User: A tyrosine sits in a loop between the helices of the binding site on Cx9C motif-containing protein 4, a mitochondrial protein from leotiomyceta. How does a 74-residue minibinder meet this site?

Target: MPSFHTKKRFSLTTAQAPKDDITTDPPCHPRACAIQNCIQKNNYDESKCKAEIDALYECCNAFYEKNGDAAKTVSCPKANLLRLKMRQLAQEKASK

Starting binder: SEEEAKEEYRKMFKAVYEIAKARGLSSKEVKELAKEAFKDLEEYIKKSGKESESFLEYLPMFLQIFLLKVIFSN

In silico complex, binder last:
Amino acid sequence: MPSFHTKKRFSLTTAQAPKDDITTDPPCHPRACAIQNCIQKNNYDESKCKAEIDALYECCNAFYEKNGDAAKTVSCPKANLLRLKMRQLAQEKASK
Amino acid sequence: SEEEAKEEYRKMFKAVYEIAKARGLSSKEVKELAKEAFKDLEEYIKKSGKESESFLEYLPMFLQIFLLKVIFSN
């Protein structure tokens, strides 16, 4: 499964929260819109929108990596809460 | 149309409230998250330099911020 050569390519492919999304006004706004649209389409069932929520977390992580934890955007939780949520998500994927 | 826009806002308010209920948030907790969302919106508006625009133009953004705070709650 892991390959010494393809780790970077997998990171670029799978972990690329688009840098364009962290430069919108507000940062990560398109990812927040995607969640909203998904929930409306799915009759308020947020469990059908986990991919969209995960994409927002990835964008928020990229935002804080570039701008520091003291930066703010209305589209993202504070950095410490973001890390808690991402850790919880990683634990869910490992258990299931 | 204006009626269609009002109905979309009502659906989104209902969606946020239903998600909050499913997450076990009390009415008091939901009210506090709405106050935080409004404060965050005010800060954003001040930074953008658009304090003169009416709050109604920002209502879709308020609802988005409010939704996200409910989703991030635990």

Advisor: Every structure and binding verdict here is a prediction from a modelled interface, not a measurement. That tyrosine, target Y44, lies against the binder's first helix, as do target Q36, Q40 and E46. The second helix reaches target D25 and P26, while the third covers a largely nonpolar surface including target I53, L56 and P77. Each round edits the incumbent, the best design so far.

User: In the first helix, binder M12 rests on target Q36 and Q40, and binder A15 on target Y44. Might M12Q with A15D be expected to bind more poorly?

Advisor: No; predicted binding is similar, so the starting design stays. Binder D15 hydrogen-bonds to target Y44, while binder Q12 only grazes target Q40. The new bond and the lost packing may offset each other.

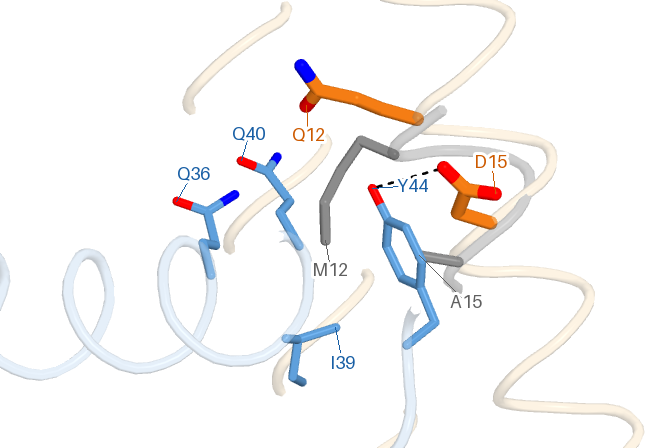
M12Q and A15D beside target Q36, Q40 and Y44, with old side chains gray, new ones orange and target residues blue. Dashes in these pictures mark polar contacts in a single prediction; the description keeps to bonds found in a majority of the models.

User: Binder K14, on the same helix, has no lasting target contact. Should I expect K14L to boost binding?

Advisor: No, expect no change. Binder L68 picks up target A32, but the new leucine finds no partner, so its hydrophobic surface probably goes unused.

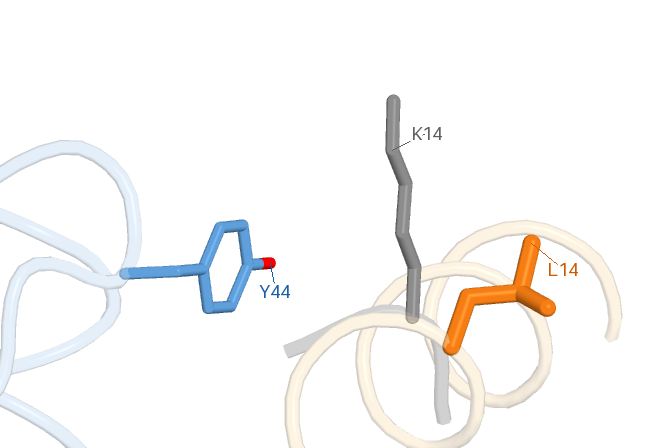
K14L near target Y44.

User: Binder D40, in the second helix, brushes target V74. Describe the predicted binding consequence of D40E.

Advisor: None. The longer acid still only brushes that valine. Binder E43 loses its salt bridge to target K72, which suggests that this pair contributes little.

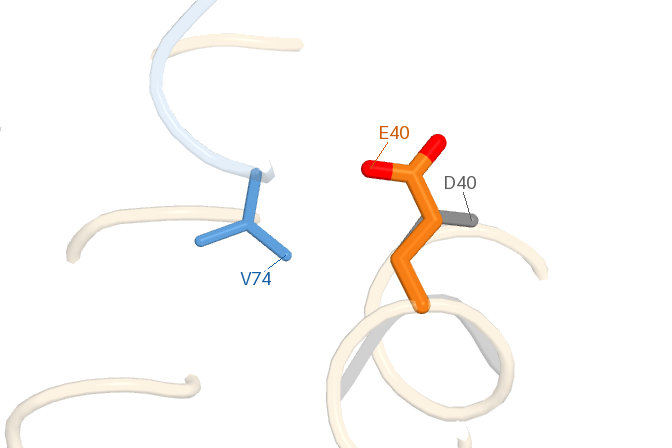
D40E beside target V74.

User: Binder R23, in the first helix, pairs with target E46 but lies near the positive target K85. Binder F72, in the third, covers target L56, Y57, C76 and P77, with a backbone hydrogen bond to K85. Might R23W with F72L bind more poorly?

Advisor: Yes, poorer binding is expected. Binder W23 leans on target E46 without a salt bridge, and binder L72 keeps the backbone bond but loses target L56 and C76. Binder I19 and L68 also lose packing. The missing charge pair is a plausible cause, though neither edit is isolated.

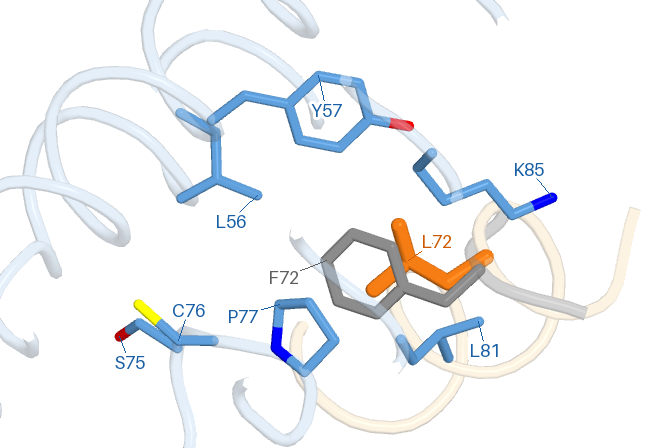
F72L among target L56, Y57, C76, P77 and K85.

User: In the third helix, binder M61 touches target P26, while binder Q64 sits on target A32 and hydrogen-bonds to H29 and Q36. Should I expect M61V with Q64H to boost binding?

Advisor: No, expect a decline. Binder V61 falls short of the target, and binder H64 touches target H29 and A32 without either hydrogen bond. Polar links to target D25, K72 and K85 also disappear, so the two edits together may unsettle the wider fit.

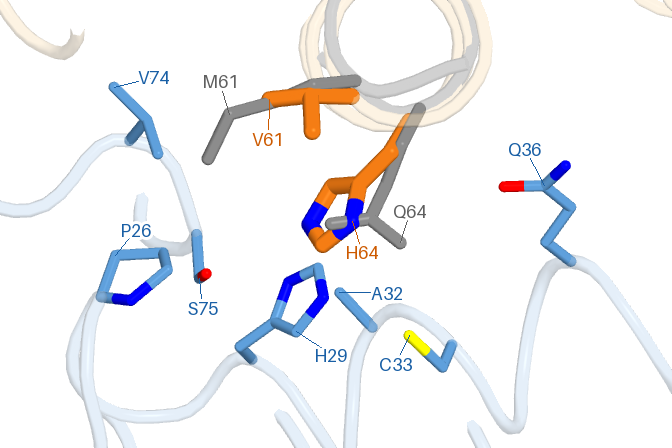
M61V and Q64H with target P26, H29, A32 and Q36.

User: Binder L68 lies against target L56 and S75, one turn from where binder F72 covers the patch around target P77. What is predicted for L68T with F72I?

Advisor: Decline. Binder T68 merely skims target A32, L56 and S75, whereas binder I72 still contacts target Y57, P77, L81 and K85. The small, polar threonine may leave the leucine's space underfilled, but either edit could contribute.

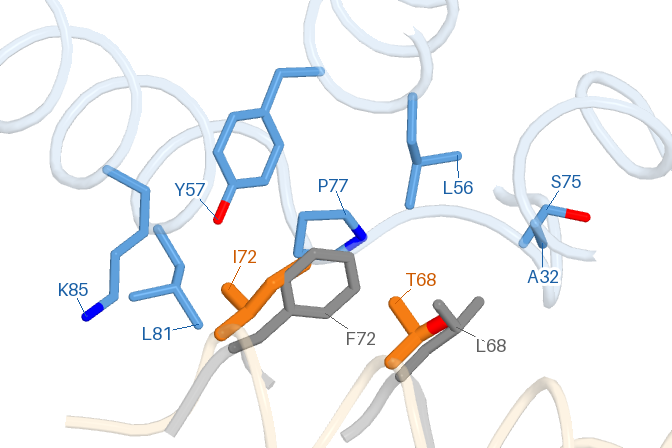
L68T and F72I with target L56, Y57, S75 and P77.

User: Might F72Q alone, taking the ring off target L56, Y57, C76 and P77, be expected to weaken binding?

Advisor: No; binding is predicted to be similar. Binder Q72 retains only target P77 and the backbone bond to K85. The ring therefore seems dispensable, which points toward R23W and L68T in the earlier declines without proving them responsible.

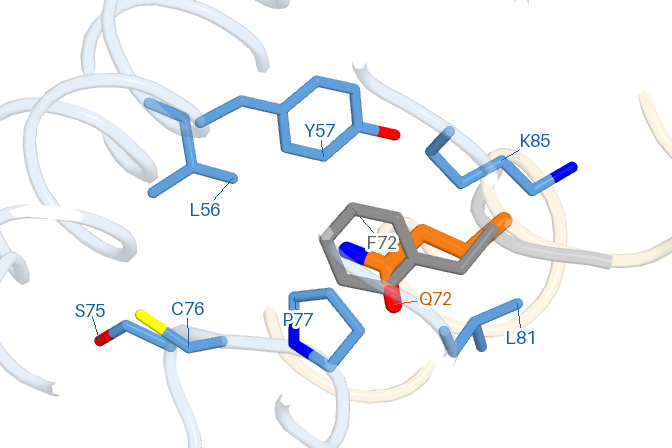
F72Q among target L56, Y57, P77 and K85.

User: Binder E8, early in the first helix, just reaches target Q40. Should I expect a boost from E8N?

Advisor: No, expect no change, so the starting design remains the incumbent. Binder N8 has no steady partner, while binder N74 gains a hydrogen bond to target K85. Both differences are probably too peripheral to matter.

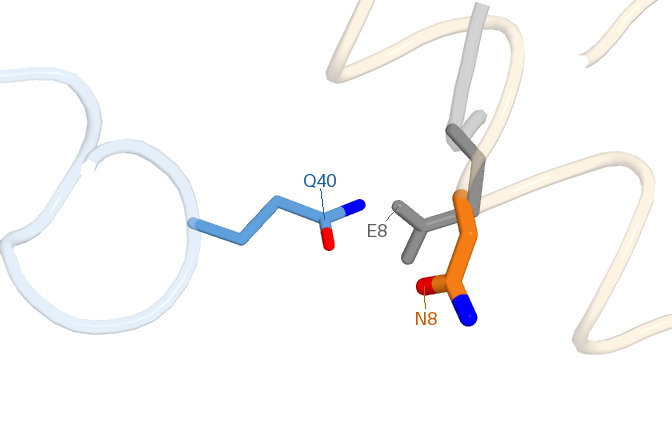
E8N near target Q40.

User: Binder F13, in the first helix, makes no stable target contact, and binder R23 bridges to target E46 near K85. Give me a verdict on the predicted effect of F13K with R23K.

Advisor: Improvement. Both edits enter the incumbent. Binder K23 keeps the salt bridge without the close approach to target K85. Binder I71 gains target E46, and binder L68 trades target L56 for A32. Less repulsion between positive charges is a likely reason, although F13K could help indirectly.

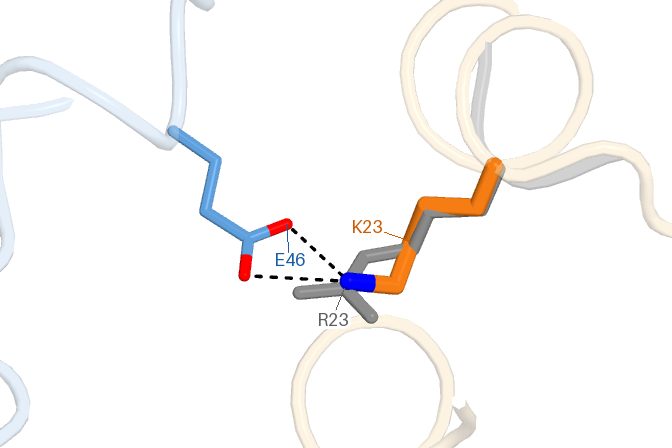
R23K beside target E46, with the old binder laid onto the new pose.

User: The binder's own Y44, in the second helix, rests on target D25 and P26 and hydrogen-bonds to D25. Binder Q64 bonds to target H29 and Q36. Might Y44F with Q64H bind more poorly?

Advisor: No; similar binding is expected, and neither edit is kept. Lacking the hydroxyl, binder F44 holds only target P26. Binder H64 meets target A32 and C33 and bonds to Q36, while binder M61 gains target H29. Histidine seems tolerable here, so its earlier decline may owe more to M61V.

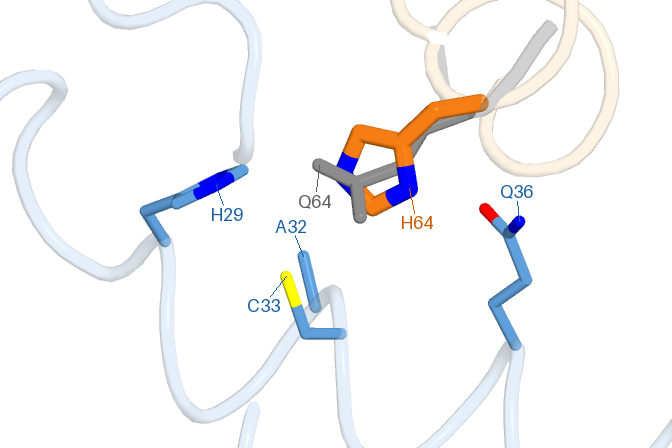
Q64H with target H29, A32, C33 and Q36.

User: Binder M12 still lies across target Q36 and Q40. Should I expect M12R to boost binding?

Advisor: Yes, a large boost is predicted, and M12R joins the incumbent. Binder R12 contacts target Q36 alone, while binder K11 gains target Q40 and binder I19 gains target E46. Binder Q64 loses its bond to target Q36, and binder L68 leaves target A32. A long side chain with a charged tip may suit this polar patch, but the contacts do not explain the size of the gain.

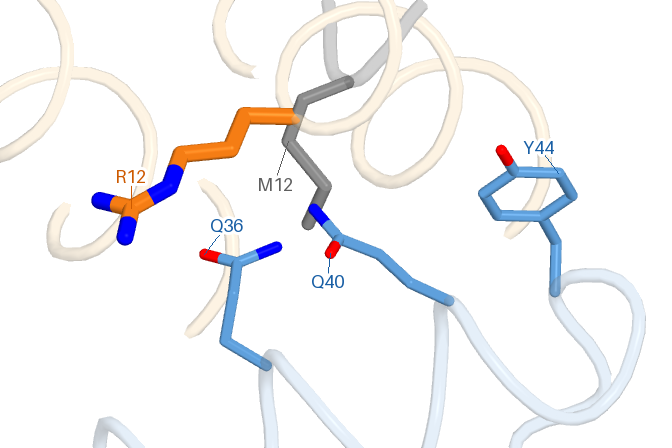
M12R beside target Q36, Q40 and Y44.

User: Binder R12 now sits on target Q36, and binder K31, in the second helix, has no regular target partner. What is the predicted consequence of R12M with K31E?

Advisor: Decline. It is a large one. Binder M12 regains target Q40 and binder Q64 bonds to target Q36 again, but the new contacts of binder K11 and I19 vanish. Binder E31 stays off the target, so losing the arginine is the likelier cause.

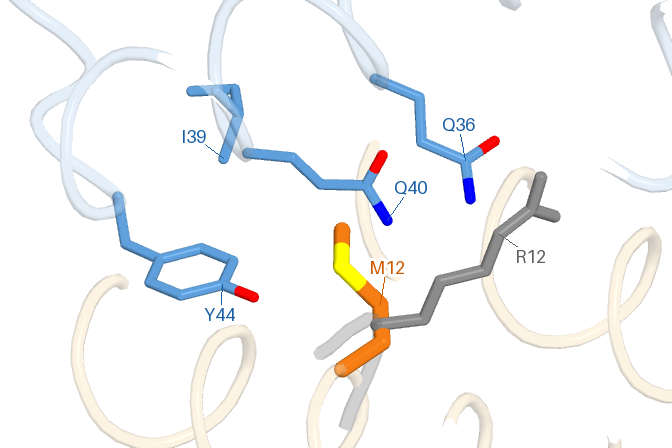
R12M beside target Q36, I39, Q40 and Y44.

User: In the incumbent, binder E8 hydrogen-bonds to target Q40 and binder L68 touches target S75. Might E8D with L68E bind more poorly?

Advisor: Yes, weaker binding is expected. The shorter binder D8 loses its bond. Binder E68 still touches target S75, but binder I71 loses target I53 and binder F72 loses target C76. A charge in these mostly nonpolar surroundings is probably costly, though the lost bond may also count.

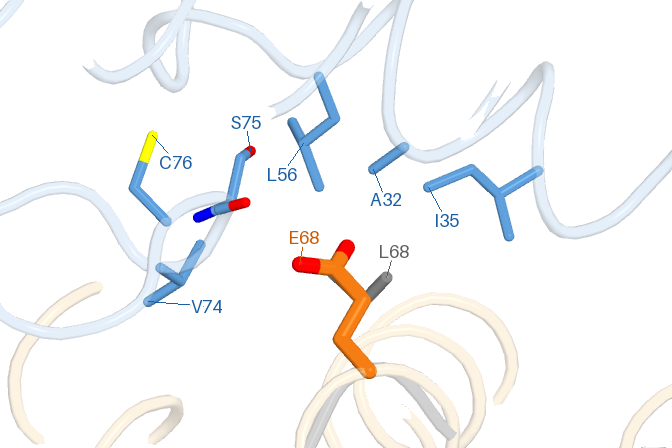
L68E among target A32, I35, L56 and S75.

User: Binder K6 and F62, in the first and third helices, both lack steady target contacts. Should I expect K6R with F62L to boost binding?

Advisor: No, expect no change. Neither replacement engages the target, and each preserves the original's charged or nonpolar character, which probably explains the tolerance.

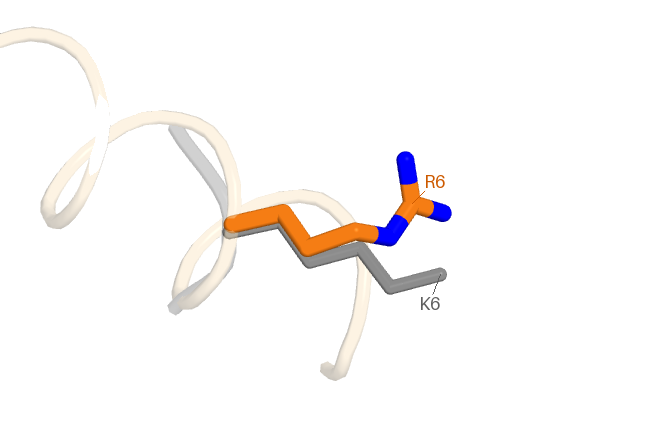
K6R, with no target residue close enough to draw.

User: In the first helix, binder Y17 has no consistent target contact, and binder K23 pairs with target E46. Describe the predicted effect of Y17L with K23R.

Advisor: Decline. Binder R23 keeps the salt bridge but again approaches target K85, while binder K11 loses target Q40 and binder I71 loses target E46. This fits the idea of charge repulsion, although binder L17, still off the target, might alter the binder's own packing.

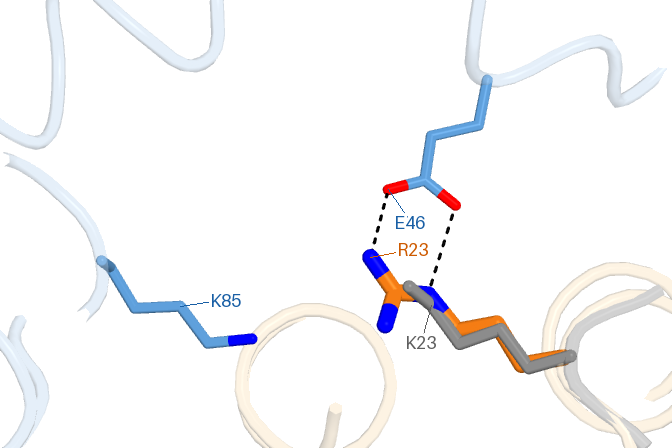
K23R with target E46 and K85.

User: Binder R12 contacts target Q36, and binder M61 contacts target P26. Might R12M with M61Y be expected to bind more poorly?

Advisor: Yes, far poorer binding is expected. Binder Y61 keeps target P26 and adds H29, and binder M12 spans target Q36 and Q40. However, binder K11 leaves target Q40, and binder K14 and E18 leave target Y44. Both large declines share R12M, suggesting that arginine helps seat the first helix. The effect of M61Y alone is unknown.

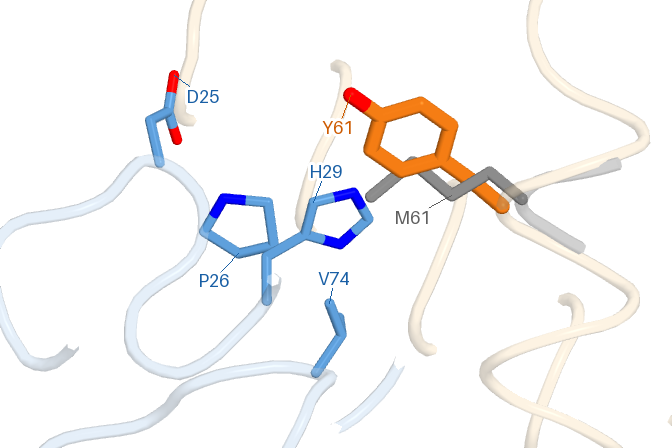
M61Y with target D25, P26, H29 and V74.

User: Binder E57, in the third helix, holds no steady contact with the target. Should I expect E57Q to boost binding?

Advisor: No, expect no change, and the incumbent stands. Binder Q57 also stays clear of the target, so this charge seems to matter little.

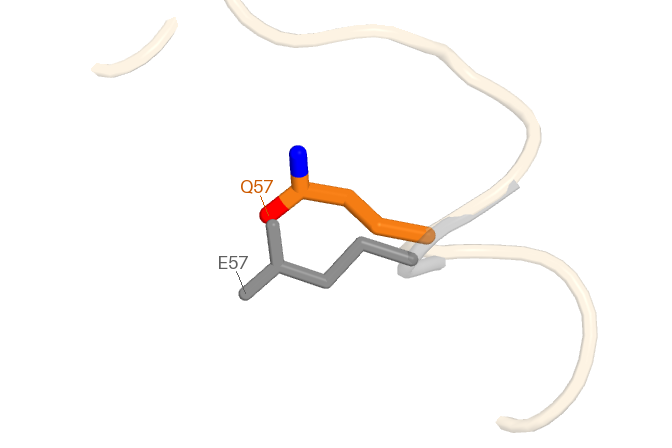
E57Q, with no target residue near enough to show.

User: Which design comes out best overall?

Advisor: The one carrying M12R, F13K and R23K. It is predicted to bind far better than the start, with a confidently modelled interface.

Final binder: SEEEAKEEYRKRKKAVYEIAKAKGLSSKEVKELAKEAFKDLEEYIKKSGKESESFLEYLPMFLQIFLLKVIFSN

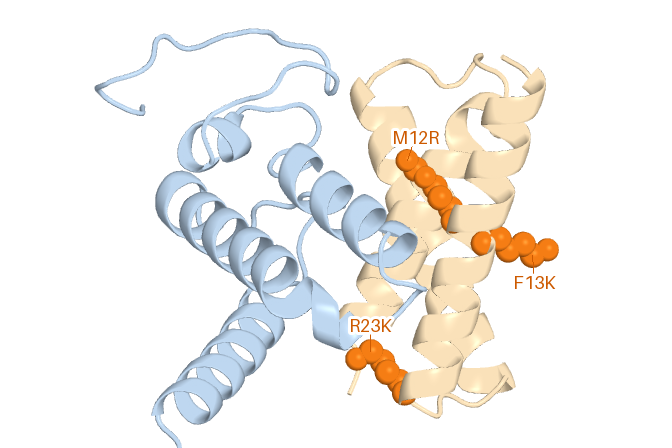
The whole final complex, with the target pale blue, the binder pale orange and the side chains changed by M12R, F13K and R23K as orange spheres.

User: What does this target want from a binder?

Advisor: On the first helix, the predictions most clearly favor arginine at binder position 12, against target Q36, with neighbours covering target Q40 and Y44. They also favor lysine at binder position 23, pairing with target E46 while avoiding K85, though that evidence comes from paired edits.

On the third helix, they lean toward a long nonpolar side chain at binder position 61 to reach target P26, and leucine at binder position 68. Binder position 64 can take glutamine or, in one setting, histidine, each offering a hydrogen bond. Binder position 72 accepts glutamine despite the phenylalanine's broad contact.

The predictions argue against returning to methionine at binder position 12 and, less firmly, against arginine or tryptophan at 23, valine at 61, and threonine or glutamate at 68. Edits confined to positions away from the target are expected to offer little.